# Editing a nanobody against a Heyndrickxia ginsengihumi esterase/lipase family protein

The target was an esterase/lipase family protein from Heyndrickxia ginsengihumi, possibly a single domain of it.

Target sequence: MFLEEGVTIKVILIHGFNKTSKDMWTLENNLKQFGYECFSPDFELTYKEIEHSTAVLEEILEEMDTFHLKTDEKVHLIGHSTGGLVIRKLIANSKYVHKIGRLF

Starting nanobody, numbered sequentially: QVQLQESGGGLVQAGGSLRLSCAASGSFSYILVNDWDRQAPGKQRELVATIFRRGRTFYADSVKGRFTISRDNAKNTVYLQMNSLKPEDTAVYYCNALVIFPDGGMPVYWGQGTQVTVSS

Predicted starting complex, target first:
Amino acid sequence: MFLEEGVTIKVILIHGFNKTSKDMWTLENNLKQFGYECFSPDFELTYKEIEHSTAVLEEILEEMDTFHLKTDEKVHLIGHSTGGLVIRKLIANSKYVHKIGRLF
Amino acid sequence: QVQLQESGGGLVQAGGSLRLSCAASGSFSYILVNDWDRQAPGKQRELVATIFRRGRTFYADSVKGRFTISRDNAKNTVYLQMNSLKPEDTAVYYCNALVIFPDGGMPVYWGQGTQVTVSS
Repeated sequence: MFLEEGVTIKVILIHGFNKTSKDMWTLENNLKQFGYECFSPDFELTYKEIEHSTAVLEEILEEMDTFHLKTDEKVHLIGHSTGGLVIRKLIANSKYVHKIGRLF
Repeated sequence: QVQLQESGGGLVQAGGSLRLSCAASGSFSYILVNDWDRQAPGKQRELVATIFRRGRTFYADSVKGRFTISRDNAKNTVYLQMNSLKPEDTAVYYCNALVIFPDGGMPVYWGQGTQVTVSS
């Protein structure tokens, strides 16, 4: 199995309330079949404040920027339900907004 | 594929101290986020403390100044130092970790929980 280096688009999949990354697996598998590199974090949206999940997403973006993204490369975010709220909260306050490509 | 093993819980008198440990084992790249949560009988589970890989920390207001979260990245172990314990700190304490896998997986794993009982 071969991936075409330098063409792989990176996507973070952000699940909603009372869900886990498992609820994103169908979308993830479809995107992987089209050659996307997917990251599917578990968020504790049921038990923890939205601010916690936003801080976690920010830490993921910093990790990706340091170790996984090329200088001009961006990562795309796909949010489902309250996952979209995490994205909107992040965009309002994060210094990593410039590393975000498309939002879905 | 990842296990979290908690230790250090027990019975302690008010004003005393305990140190909880949570060791991670298994096949993974690294741990990005560690939380300690707790749940007292009849209460909702609540976040106690968070530590990120880069060392940033957060604490619940009820434990600030009394509890300290720390981690040893070489041992994949997170600690919760609990000082000046109060009866209201009595709960089952759970560690959890957001783990990074080489394939892009970022699941959260939970420990089984360890009982902390603070007597008056």

All structures and effects on binding described here came from computational prediction, and none was measured experimentally.

## Design 1: T50->P/R54->I/R56->Y

In the binder's CDR2, R54 had packed against target E62 and formed a salt bridge with it, while T50 grazed target H52 and R56 grazed target E58 and E59. Predicted affinity fell sharply, and the starting nanobody remained the running best. The complex could not be modelled reliably. Proline may have distorted the backbone, or isoleucine may have suited the acidic helix poorly, but neither edit was tried alone.

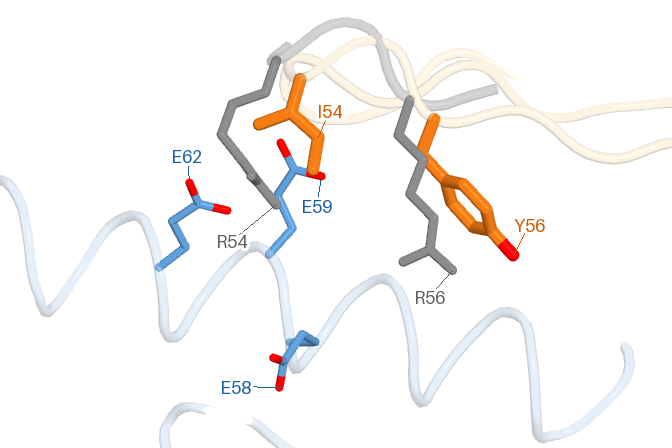
R54->I and R56->Y near target E58, E59 and E62, with old side chains gray, new ones orange and target residues blue. Only one of the repeated predictions is pictured each time, with dashes for its possible hydrogen bonds; the discussion ignores those that don't recur across predictions.

## Design 2: Y30->I

Y30 in CDR1 had hydrogen-bonded to target E63 and packed against it. The edit was predicted to be neutral and was not kept. Isoleucine retained only the packing, and binder L32 lost contact with E63, suggesting that the tyrosine's hydrogen bond was dispensable.

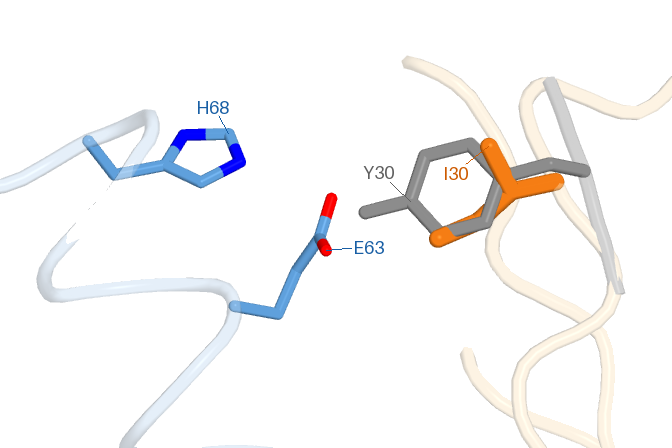
Y30->I with target E63 and H68.

## Design 3: R53->Y

R53 in CDR2 had only brushed target E63. Predicted affinity hardly moved, leaving the running best unchanged. Tyrosine found no lasting contact, and there had probably been little to lose.

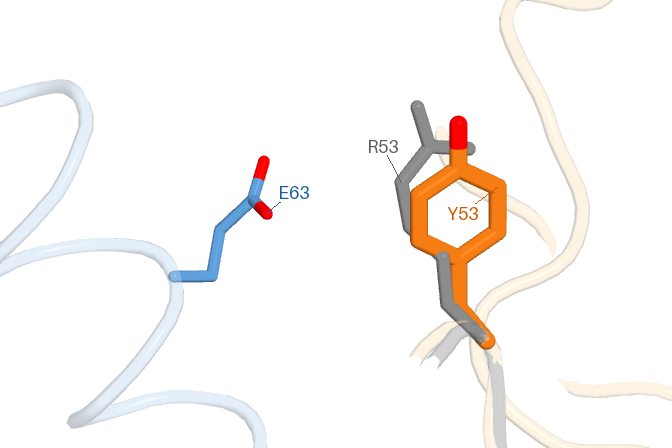
R53->Y beside target E63.

## Design 4: R56->Q

Binder R56 had lain just within reach of target E58 and E59. The design was predicted to bind about as tightly and was set aside. Glutamine made no stable contact, so the positive charge seemed unnecessary here.

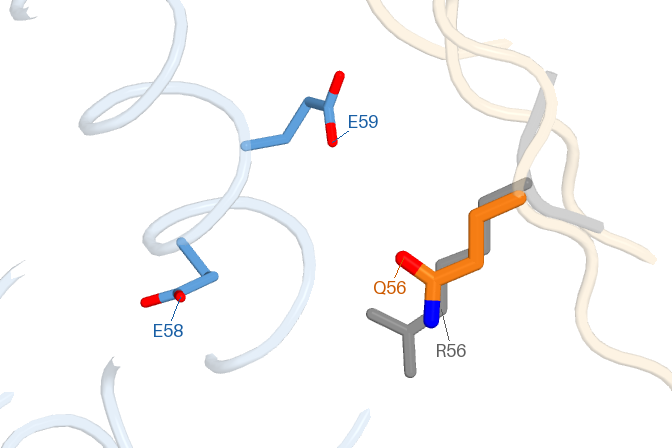
R56->Q with target E58 and E59.

## Design 5: D35->S/F52->M/N96->G

D35 in CDR1 had formed a salt bridge with target K48 and a hydrogen bond with target H52. F52 in CDR2 had covered target A55, V56 and E59, and N96 in CDR3 had grazed K48. Together the edits were predicted to be neutral, and none was kept.

Methionine covered the same helical patch. Binder S35 and V33 packed against target L45, which G96 brushed. Binder D37 traded its bridge to K48 for a hydrogen bond and packing with target Y47, and binder R54 lost its bridge to E62. Gains may have offset losses.

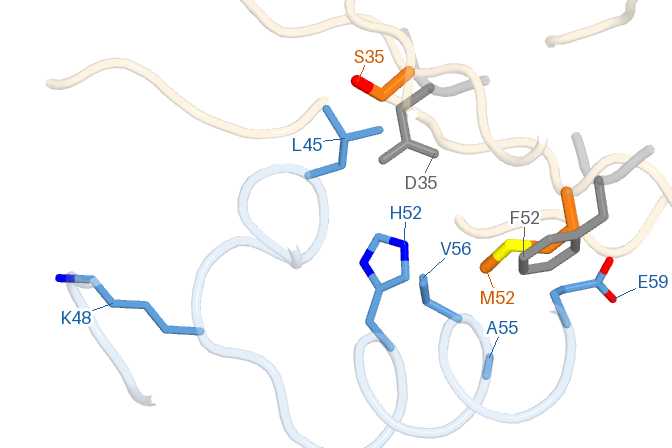
F52->M and D35->S among target L45, K48, H52, A55, V56 and E59.

## Design 6: Y30->R/L32->F/D35->E

In CDR1, Y30 had contacted target E63, L32 had rested on target E59, I60 and E63, and D35 had engaged target K48 and H52. Predicted affinity was similar, so the running best stood.

R30 formed a salt bridge with E63 and reached target F67, F32 retained only E63, and E35 preserved the aspartate's interactions. Binder D37 and T50 gained hydrogen bonds to target Y47 and H52, respectively. Added polar contacts may have yielded little because they replace bonds to water.

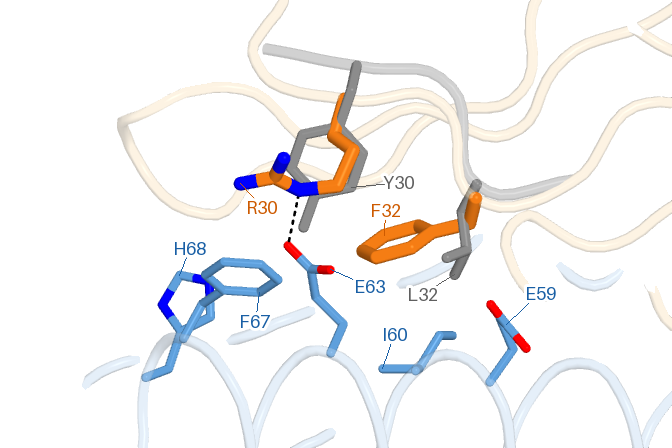
L32->F and Y30->R near target E59, I60, E63, F67 and H68.

## Design 7: G104->S

G104 in CDR3 had skimmed target strand residues C38, F39 and S40. Serine was predicted to be neutral and was dropped. It brushed only F39, while binder L47 and T50 gained contacts with target H52. A small, uncharged side chain apparently fitted.

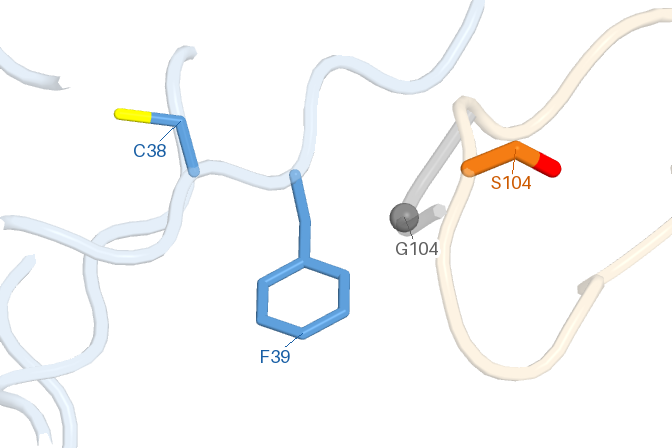
G104->S beside target C38 and F39.

## Design 8: T50->S/F52->L/R53->Y

Binder T50 and R53 had lightly touched target H52 and E63, respectively, and F52 had covered target A55, V56 and E59. Predicted affinity held level, and the edits were not adopted.

S50 hydrogen-bonded to target H52, against which binder L47 and F58 now packed. Y53 gained packing and a backbone hydrogen bond with E59. However, the smaller L52 lost target V56 and binder L32 lost E63, perhaps cancelling the gains.

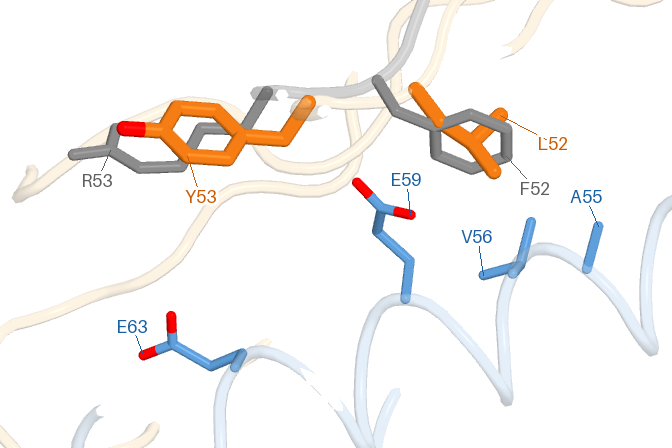
F52->L and R53->Y with target A55, V56, E59 and E63.

## Design 9: I100->L

I100 in CDR3 had made no consistent target contact. The design was predicted to bind more tightly and became the running best.

Leucine had no consistent contact either, but binder G104 and M106 gained backbone-to-backbone hydrogen bonds with target S40. Binder V108 also reached target E44, while binder L32 left E59. Moving the side-chain branch away from the backbone may have helped CDR3 pair with the target strand.

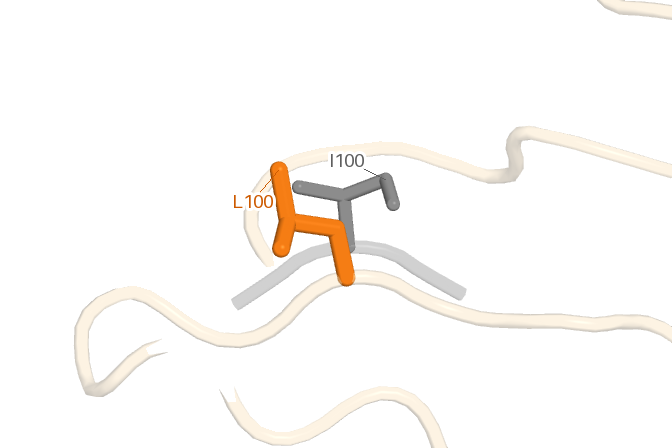
I100->L, with no target residue near enough to draw.

## Design 10: R56->T

In the new running best, binder R56 formed a salt bridge with target E58. Predicted affinity was essentially unchanged, and the edit was discarded. Threonine held no steady contact, implying that the bridge had contributed little.

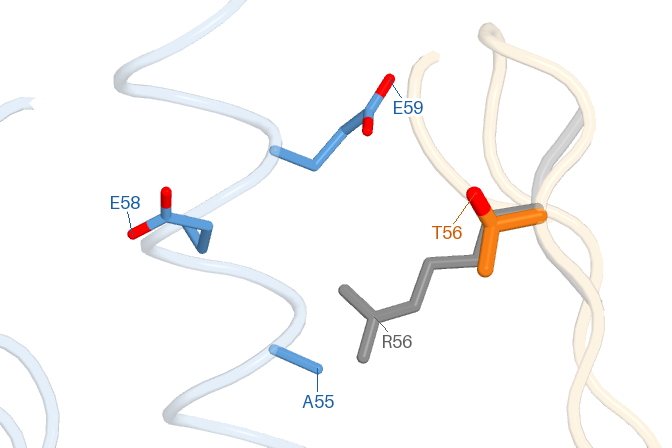
R56->T near target A55, E58 and E59.

## Design 11: G104->D

Binder G104 had bonded to the backbone of target S40. The edit was predicted to be deleterious and was not kept. Aspartate packed against target F39 but lay near the similarly charged target E37. Binder residues 104 and 106 lost their bonds to S40, and V108 lost target E44. Since serine had been tolerated earlier, charge repulsion plausibly disturbed the pairing.

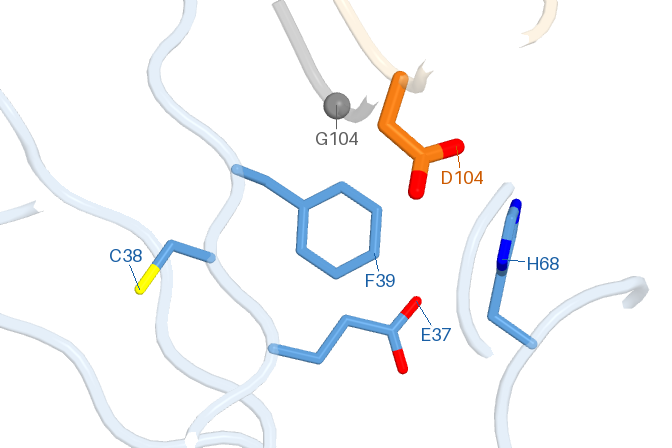
G104->D with target E37, C38, F39 and H68.

## Design 12: M106->Q

M106 in CDR3 had packed against target F39, P41 and I60, with backbone bonds to target S40 and D42. Predicted affinity was far lower, so methionine stayed. Glutamine retained F39 and P41 but lost I60 and the backbone bonds, and binder G104 lost its bond too. A polar amide probably suited this hydrophobic patch poorly.

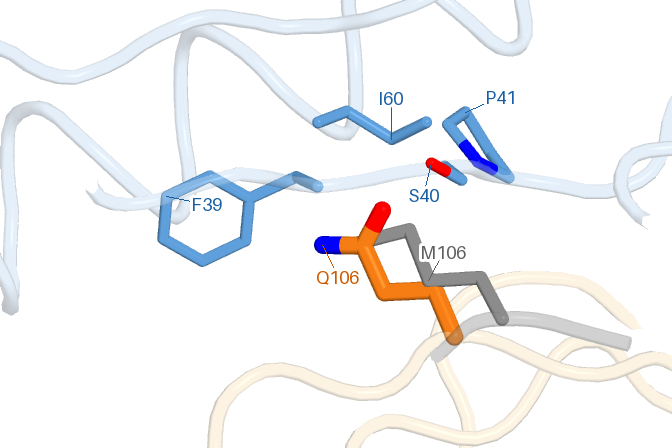
M106->Q among target F39, S40, P41 and I60.

## Design 13: V108->I

V108 in CDR3 had lain against target D42 and E44, with a backbone hydrogen bond to D42. Predicted affinity rose, and the edit joined I100->L in the running best.

Isoleucine kept those contacts. Binder framework R45 gained a salt bridge with target E44, although the binder's acidic D37 also came close to it. The extra carbon may have improved the fit and shifted the neighbouring framework.

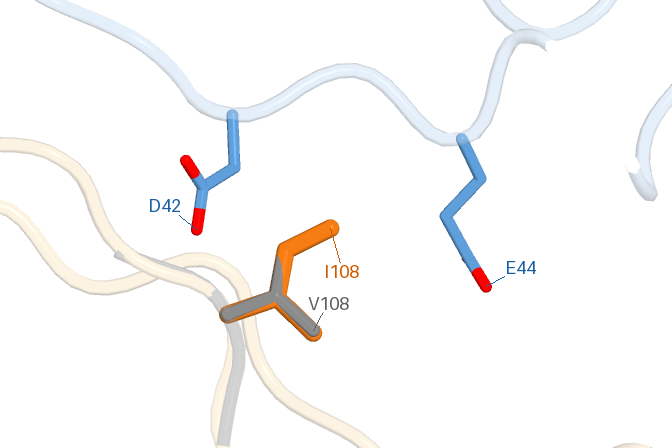
V108->I against target D42 and E44.

## Design 14: M106->V

Binder M106 now contacted target F39, S40, P41 and I60, and still bonded to the S40 and D42 backbones. The design was predicted to bind much more weakly and was dropped.

Valine kept packing with S40 and P41 and the D42 bond, but lost F39, I60 and the S40 bond. Elsewhere, binder L98 gained target D42, while binder R54 and D103 lost target E59 and K32, respectively. Taken with glutamine, this suggested that the site needed reach as well as hydrophobicity.

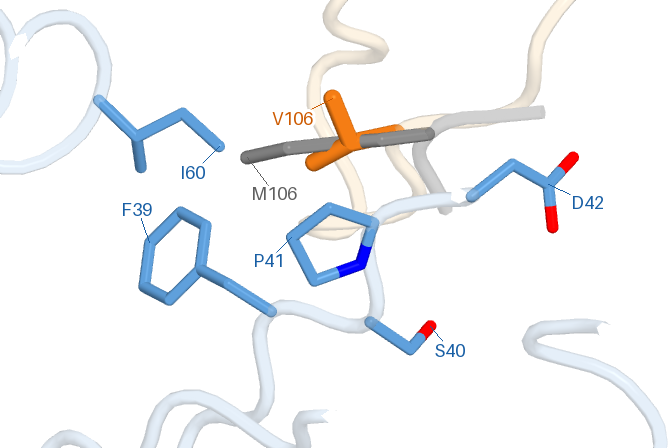
M106->V with target F39, S40, P41, D42 and I60.

## Design 15: Y30->H/R53->N/R56->E

By now binder Y30 only grazed target E63. R53 had a backbone hydrogen bond to target E59 and a salt bridge with E63, and R56 bridged to target E58. The combination was predicted to be beneficial and was carried into the running best.

H30 hydrogen-bonded to E63, N53 kept the backbone bond, and E56 had no stable partner. The arginines' bridges disappeared, as did binder R45's packing on target Y47. Histidine's bond may have helped, but no edit was isolated, and the contacts did not clearly explain the gain.

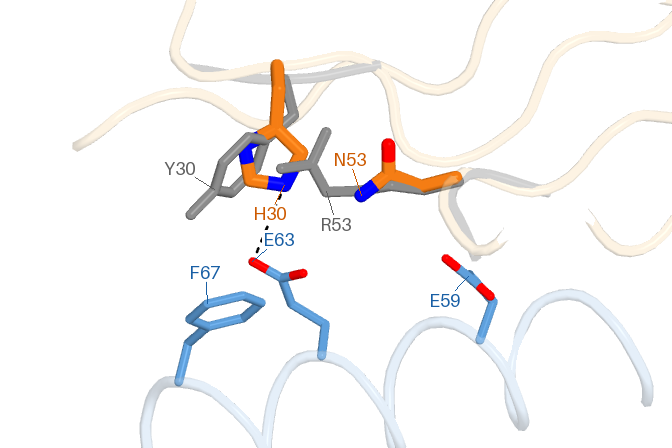
R53->N and Y30->H near target E59, E63 and F67.

## Design 16: P107->L

P107 in CDR3 had made glancing contact with target D42. Predicted affinity fell, and proline was retained. Leucine merely brushed target S21 and D42. Binder N96 and I108 gained contacts with target K48 and F43, respectively, and binder D35 and D37 no longer crowded target E44, but G104 lost its bond to target S40. Proline's rigidity may have kept the loop aligned with the strand.

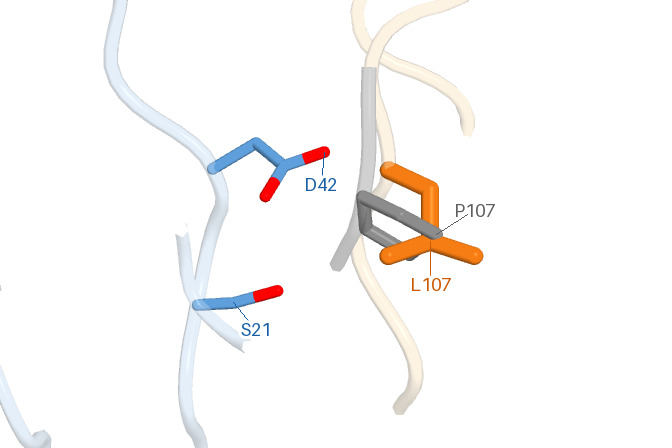
P107->L beside target S21 and D42.

## Design 17: G105->A

G105 in CDR3 had scarcely touched target S40. The edit was predicted to be neutral and was left out. Alanine touched S40 just as lightly, while binder H30 gained packing against target F67. The loop seemed to have room for a methyl group.

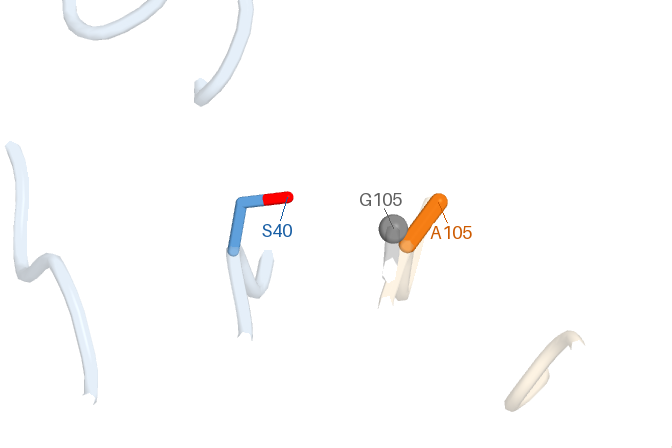
G105->A next to target S40.

## Final design: Y30->H/R53->N/R56->E/I100->L/V108->I

Design 15 was the overall best and was predicted to bind far more tightly than the start, with a confidently modelled interface.

Final sequence: QVQLQESGGGLVQAGGSLRLSCAASGSFSHILVNDWDRQAPGKQRELVATIFNRGETFYADSVKGRFTISRDNAKNTVYLQMNSLKPEDTAVYYCNALVLFPDGGMPIYWGQGTQVTVSS

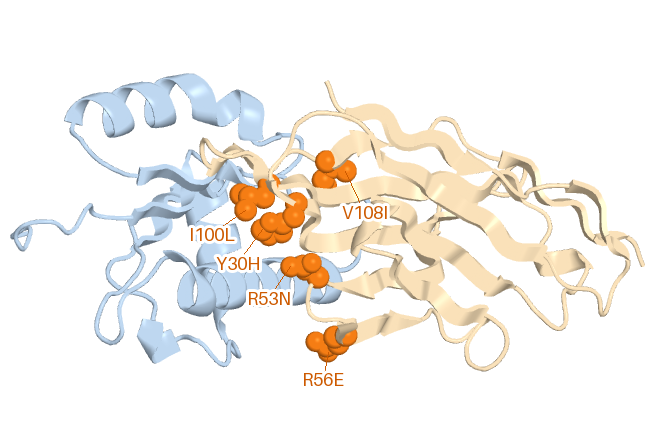
The final complex, with the target pale blue, the binder pale orange and side chains that differ from the start as orange spheres.

## What the predictions favored

The predictions favored a CDR3 paired backbone to backbone with target S40 and D42. Binder position 106 was best served by a long hydrophobic side chain, methionine, reaching target F39, P41 and I60. Around it, they preferred leucine at 100, a small uncharged residue at 104, proline at 107, and isoleucine at 108 against target D42 and E44.

Along the target helix, binder V33 and F52 supplied hydrophobic packing, H30 and N53 supplied hydrogen bonds, and R54 paired with target E62. Nearby, binder D35 and D37 paired with target K48, and R45 with target E44. Binder positions 30, 35, 52, 53 and 56 accepted several chemistries, often in combined edits, and extra positive charge was not reliably rewarded despite the acidic surface.

The predictions argued against a short or polar residue at binder position 106, an acid at 104 beside target E37, and leucine in place of P107. They also disfavored T50->P/R54->I/R56->Y as a set. The recurring warning sign in CDR3 was the loss of backbone hydrogen bonding to target S40, even when other contacts were gained.